A lone tryptophan, the only aromatic residue at the site, sits in a loop of our target, a CS domain-containing protein from the flowering plants (Mesangiospermae). The site also takes in neighbouring loops and a helical region, and its partner here is a 64-residue minibinder. Every structure and binding effect described below is computed, and none is measured.

Target sequence: MGDGEPALRPPPSEPNAGNGLDLEKYSWTQQLPEVNITVPIPEGTKSRFVVCEIKKDHLKVGLKGQLPIVDGELHKQVKVDDCFWSIEDGNTLSILLTKQNQMEWWKSVIKGDPEVDTQRVEPESSKLSDLDPETRQTVEKMMFDQRQKQMGLPTSDEMQNQETLKKFMAEHPEMDFSGAKIA

Starting binder: PSPIVRAIIREFPGAEEVPPENVIYWTVDQLQRTGASRADTREALARLQEFLDRAHERALRRRQ

Modelled complex:
Amino acid sequence: MGDGEPALRPPPSEPNAGNGLDLEKYSWTQQLPEVNITVPIPEGTKSRFVVCEIKKDHLKVGLKGQLPIVDGELHKQVKVDDCFWSIEDGNTLSILLTKQNQMEWWKSVIKGDPEVDTQRVEPESSKLSDLDPETRQTVEKMMFDQRQKQMGLPTSDEMQNQETLKKFMAEHPEMDFSGAKIA
Amino acid sequence: PSPIVRAIIREFPGAEEVPPENVIYWTVDQLQRTGASRADTREALARLQEFLDRAHERALRRRQ
């Protein structure tokens, strides 16, 4: 590529099935309150040989006597007392990070690591199932309208108004609608 | 308005990178965890909608 080389920062990646990324050394998923990290480890690794240091703004993960698998500054802060780790199935280190700010999506676990496109992540809709139907519909409408506003697209009410006007205009071709506003 | 509603509204202005839909989701989750009545929940959502509308209007004006 010649003299006009583009910016070198890669674009954010599509999320995996869990709103995170599958990276070479670890995979991660997230919901609004928390991040889950999975790290492959040798079969039969005992917990006493695991190094997992979780600080509010730093994460160090690995095995004793080896170079760390992860050692870096966290993307955002965590509530240390609500973070945990365990070995699952004898071959996987599972780490739960509880976010300090539970109203934001993380773009990465470690600053400088590949970033996920947070515009393509979605909260789990099943968490709204305990609401009465009318309230749930209100909440879902509010959330949809916010996404529409972020993208510069019409809200639910604006779409309804446009459709109603379009139908009225089609039924009355003899009338002049040039002064009508479509919301 | 209930103390929970006031606390939720106060917390939103301090989170500059928070998507508004996440504020809605978080607010509902917190109201359910604290046992808010259906009436208090509907009021909280109405207040939150007014707040988000004003925040959106402020954002549009800053683009001038």

Each variant is made from the template, meaning the best design so far, and compared with it. All swaps are in the binder.

Binder Trp26, in helix 2, rests against Gln102 and Met103 in a target loop. What does Trp26Leu do?

Result: The swap is predicted to be strongly deleterious. The binder can no longer be placed reliably on the target, suggesting that leucine cannot replace the broad indole surface against this loop.

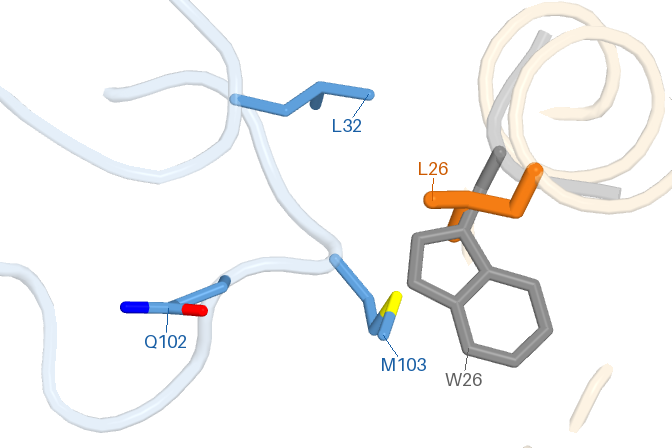
Trp26Leu, with the old side chain gray, the new one orange, and target Leu32, Gln102 and Met103 blue. In every panel, a dashed line is a polar contact in that particular model; a bond that most other predictions lack is treated as absent in the text.

Ile24, in the same binder helix, touches target Met142 and Met143. How does Ile24Glu fare?

Result: Predicted binding is greatly reduced, and no dependable arrangement of the complex emerges. A carboxylate between methionines would probably give up water without gaining a polar partner.

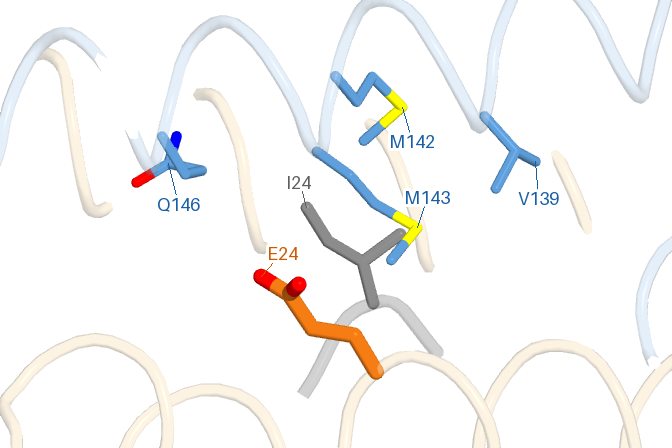
Ile24Glu overlaid on the template's pose, with target Val139, Met142, Met143 and Gln146.

In binder helix 3, Leu52 lies against target Gln146. What follows from Leu52His?

Result: This is predicted to be very harmful, leaving the binder's position uncertain. Although glutamine has a polar tip, leucine may be using its hydrocarbon stem, which a polar ring could fit less well.

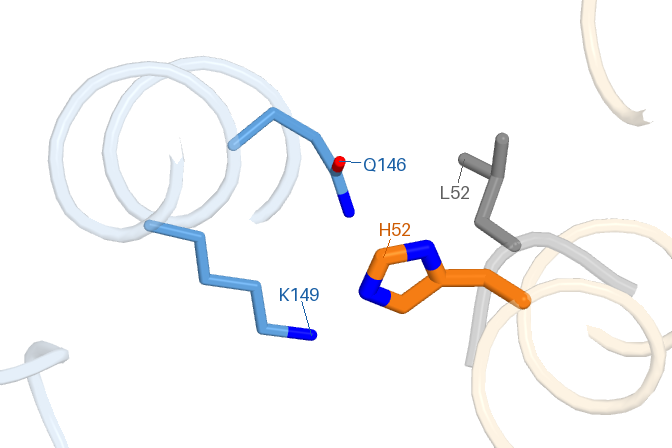
Leu52His overlaid on the template's pose, with target Gln146 and Lys149.

Leu45, also in helix 3, meets target Val139 and Met142. What would you expect of Leu45Asp?

Result: A large loss of binding is predicted, with no trustworthy placement of the binder. Aspartate is shorter and charged, probably a poor match for these nonpolar neighbours.

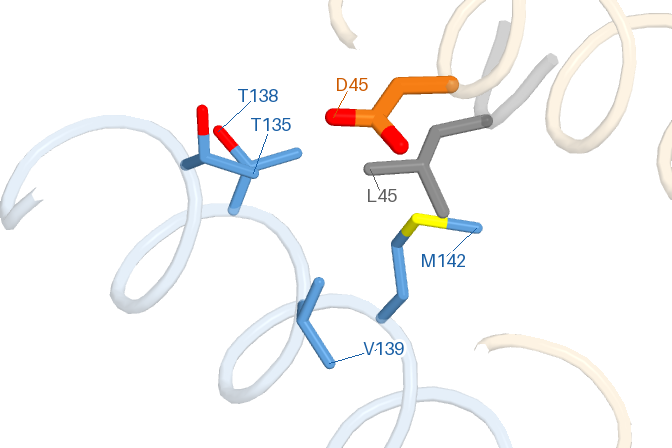
Leu45Asp overlaid on the template's pose, with target Thr135, Thr138, Val139 and Met142.

Asp29, in binder helix 2, has no consistent contact with the target. What happens with Asp29Tyr?

Result: Predicted binding is greatly improved, and this variant becomes the template. Tyr29 reaches target Pro33, and since aromatic rings pack well against proline, that contact plausibly explains the gain. Elsewhere, binder Leu45 picks up target Thr138, while binder Tyr25 and Arg38 leave target Leu32 and Asp132, respectively.

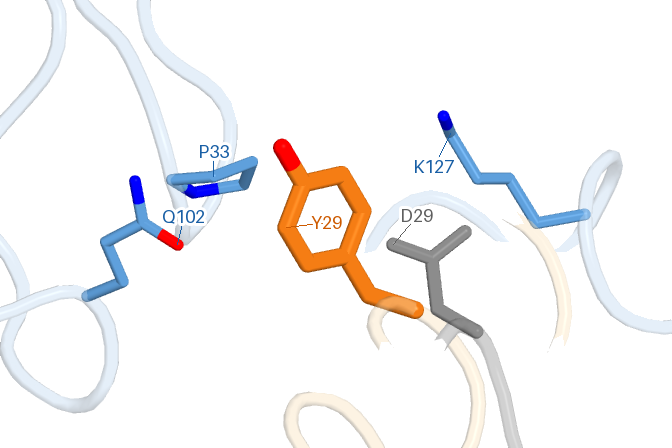
Asp29Tyr with target Pro33, Gln102 and Lys127.

Next along the helix, binder Gln30 forms a hydrogen bond with target Gln102. How does Gln30Asp compare?

Result: It is predicted to be strongly deleterious. Asp30 holds no steady contact, perhaps because it is too short. Binder Trp26 also loses target Gln102, and binder Asn22 loses both target Leu32 and its hydrogen bond to the Met103 backbone, suggesting a wider loosening along the loops.

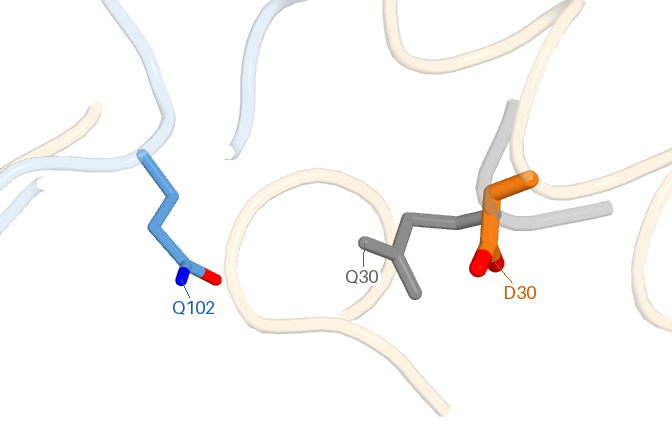
Gln30Asp beside target Gln102.

Binder Tyr25, in helix 2, spans target Pro123 and Met143. What is the effect of Tyr25Leu?

Result: Predicted binding is reduced. Leu25 keeps target Pro123 and gains Leu32 but loses Met143. Other contacts shift too, including a new one between binder Phe12 and target Met103. Tyrosine's longer reach may be what lets it bridge the target's loop and helix.

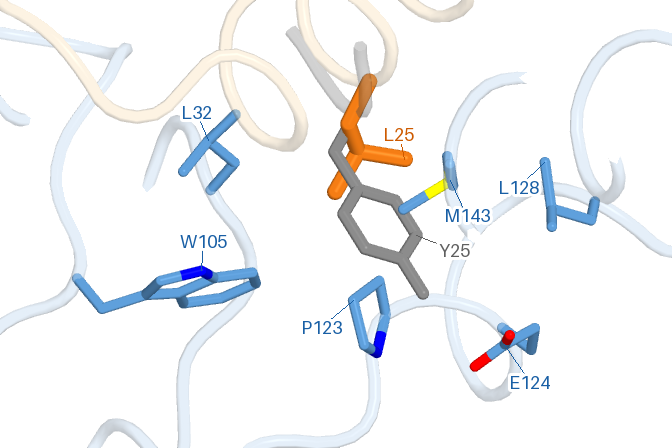
Tyr25Leu with target Leu32, Trp105, Pro123, Glu124, Leu128 and Met143.

Binder Leu45 now sits against target Thr138 and Val139. Where does Leu45Trp take the design?

Result: The swap is predicted to be very harmful, although tryptophan keeps these neighbours and adds target Thr135 and Met142. The contacts alone do not explain this; the bulky ring may fit awkwardly between the helices. Touching more residues need not mean fitting better.

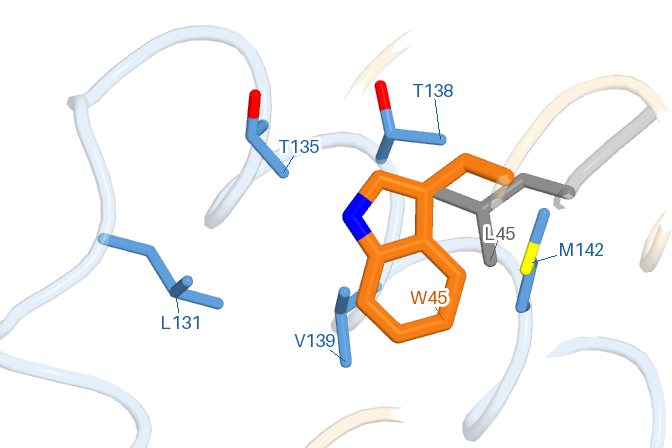
Leu45Trp with target Leu131, Thr135, Thr138, Val139 and Met142.

And what of Leu45His, at that same spot against target Thr138 and Val139?

Result: Predicted binding falls sharply. His45 touches target Thr135 and Thr138 but loses Val139. Taken with aspartate and tryptophan, this suggests that the position needs a side chain both nonpolar and moderate in size.

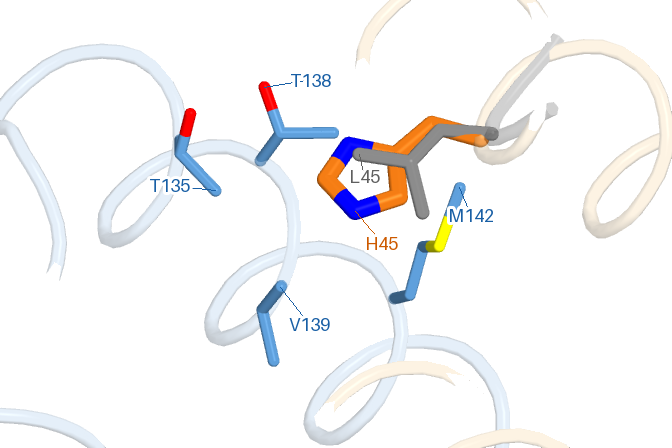
Leu45His with target Thr135, Thr138, Val139 and Met142.

Return to binder Gln30 and its hydrogen bond with target Gln102. What does Gln30Tyr bring?

Result: A strongly deleterious effect is predicted. Tyr30 finds no lasting partner, and among other shifts, binder Trp26 trades target Gln102 for Leu32. As with aspartate, removing the flexible amide seems to unsettle the neighbouring tryptophan.

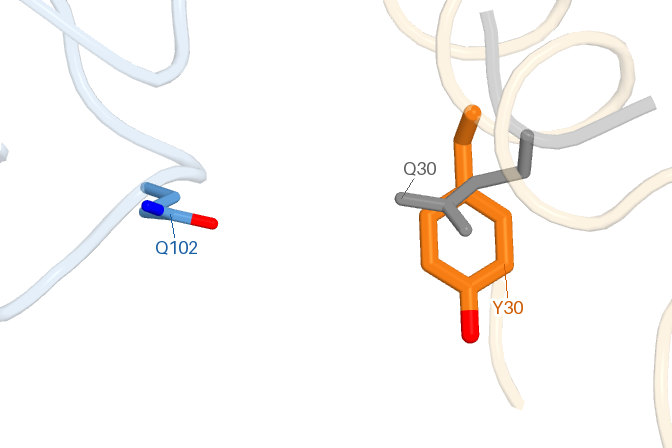
Gln30Tyr beside target Gln102.

Binder Ile24 nestles against target Met142 and Met143. How is Ile24Phe received there?

Result: It is predicted to be harmful. Phe24 keeps the methionines and adds target Val139, but binder Pro20 and Val28 lose target Gln146 and Leu131, respectively, amid other changes. The larger ring may displace helix 2, so shape probably matters here along with nonpolar character.

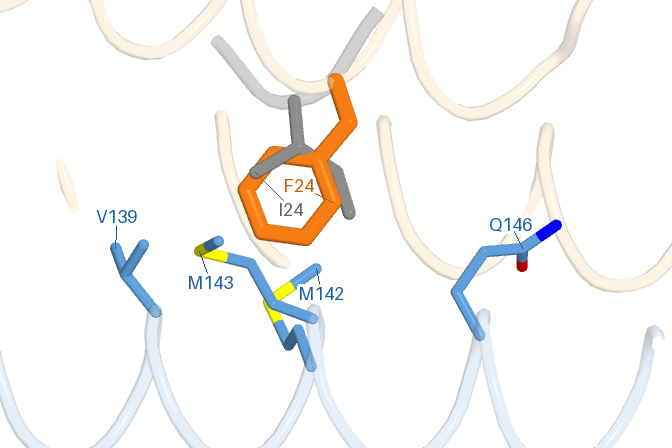
Ile24Phe with target Val139, Met142, Met143 and Gln146.

Glu17, in the binder loop before helix 2, makes no regular contact with the target. What comes of Glu17Gly?

Result: The swap is predicted to be beneficial, and it joins Tyr29 in the template. Gly17 has no steady target contact either, so contacts do not explain the gain. Glycine might allow the loop a more comfortable backbone conformation.

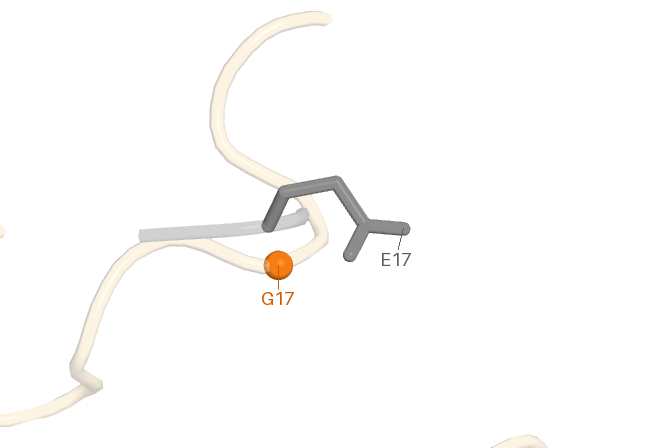
Glu17Gly, with no target residue near enough to be drawn.

Gln49, in binder helix 3, leans on target Met142. What does Gln49Asn change?

Result: Predicted binding is essentially unchanged, and the template keeps glutamine. Asn49 still reaches target Met142, so the shorter amide apparently suffices. Binder Leu45 also gains that methionine, and binder Arg38 forms a salt bridge with target Asp132, with no clear net benefit.

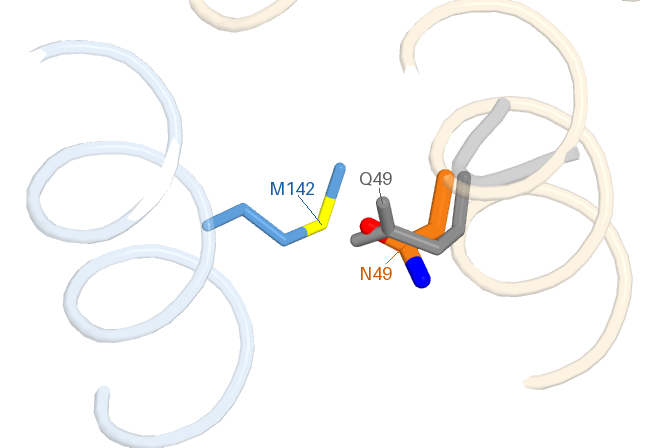
Gln49Asn beside target Met142.

In the template carrying Gly17, binder Gln30 only grazes target Gln102. How does Gln30Tyr fare in this setting?

Result: It is predicted to be deleterious, though less severely than before. Tyr30 again lacks a stable contact, and binder Tyr25 loses target Leu128. The smaller penalty may reflect glutamine having less of an interaction to lose.

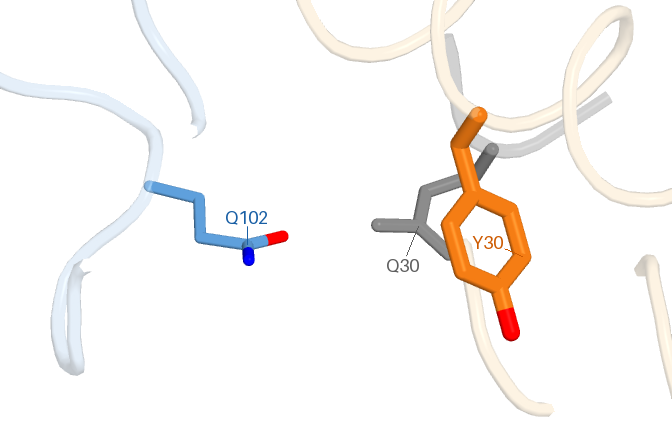
Gln30Tyr in the Gly17 template, beside target Gln102.

Val23, in binder helix 2, just brushes target Met103. What would you predict for Val23Phe?

Result: Modelled binding is greatly reduced. Phe23 does settle against target Met103, but binder Ala15 loses its own contact there, and binder Tyr25 moves from target Leu128 to Leu32. The ring may be crowding a methionine that is already well surrounded.

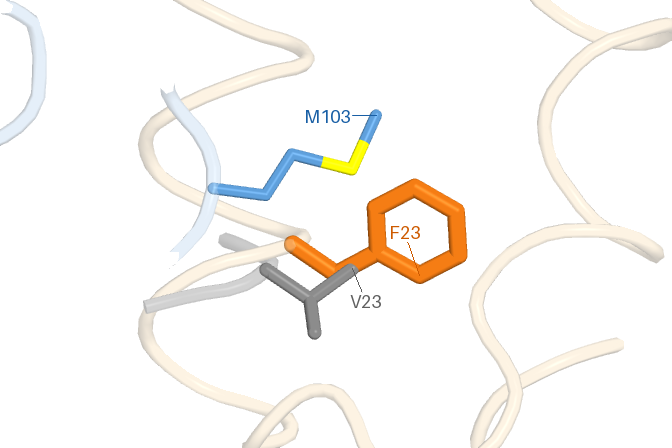
Val23Phe beside target Met103.

Gln32, in binder helix 2, touches target Leu131 and hydrogen-bonds to the backbone of target Lys127. What does Gln32Arg do?

Result: The swap is predicted to be about neutral and is not carried forward. Arg32 preserves those interactions and adds a salt bridge to target Asp130, while binder Arg38 pairs with target Asp132. Such charge pairs may earn little because water competes for them.

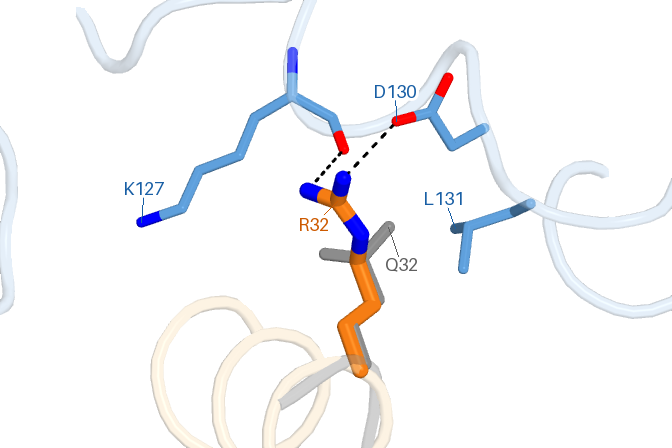
Gln32Arg with target Lys127, Asp130 and Leu131.

Consider binder Leu52 again, lying on target Gln146. How does Leu52Glu turn out?

Result: A large drop in binding is predicted. Glu52 forms a salt bridge with target Lys149, but it leaves Gln146 and the binder shifts on the target. Together with histidine, this suggests that leucine's nonpolar packing helps seat helix 3.

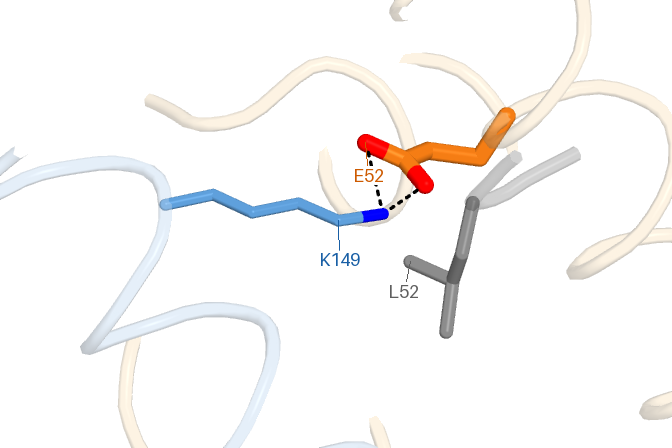
Leu52Glu with the two binders superimposed, beside target Lys149.

Leu48, in binder helix 3, contacts target Met142. What is the outcome of Leu48Phe?

Result: This is predicted to be highly harmful. Phe48 still meets Met142, now joined by binder Leu45, but binder Val28, Gln32 and Thr41 lose their packing against target Val139, Leu131 and Thr135, respectively. The extra bulk probably disturbs how both binder helices lie.

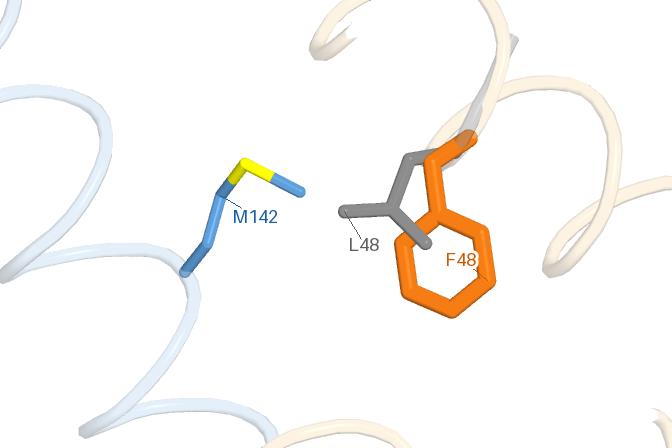
Leu48Phe beside target Met142.

The best design in the series is Glu17Gly + Asp29Tyr, with greatly improved predicted binding over the start and a confidently modelled interface.

Final binder: PSPIVRAIIREFPGAEGVPPENVIYWTVYQLQRTGASRADTREALARLQEFLDRAHERALRRRQ

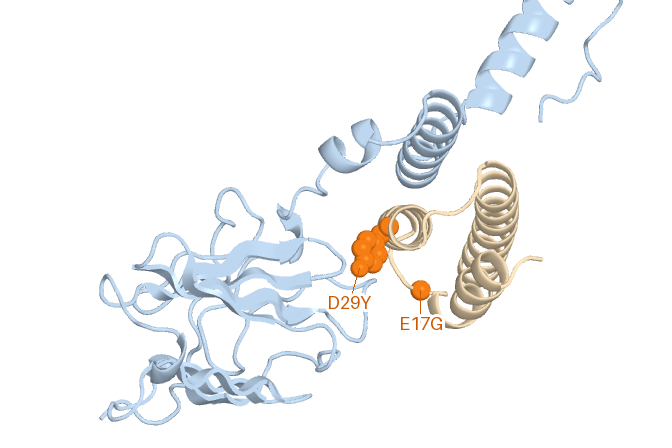
The whole complex, with the target pale blue, the binder pale orange, and the Glu17Gly + Asp29Tyr positions as orange spheres.

What, then, does this target want from a binder? Along its loops, the predictions favor aromatic side chains from binder helix 2: Tyr25 at target Pro123, Trp26 at target Gln102 and Met103, and Tyr29 at target Pro33. Against its helical face, from Thr138 to Gln146, they favor medium-sized aliphatic residues, namely binder Ile24, Leu45, Leu48 and Leu52. They also prefer glycine at binder position 17, valine at 23 and glutamine at 30, although these touch the target little or not at all.

Polar contacts complete the modelled interface. Binder Asn22 hydrogen-bonds to the site's tryptophan, Trp105, and to the target's Met103 backbone, while binder Glu21, Arg42 and Asp53 pair with target Arg147, Glu134 and Lys149, though no variant tests these directly. Binder position 32 tolerates arginine, and 49 tolerates asparagine. The predictions argue against putting charged or polar groups at the aliphatic positions, forcing larger rings into 23, 24, 45 or 48, or shrinking the aromatics at 25 and 26 to leucine.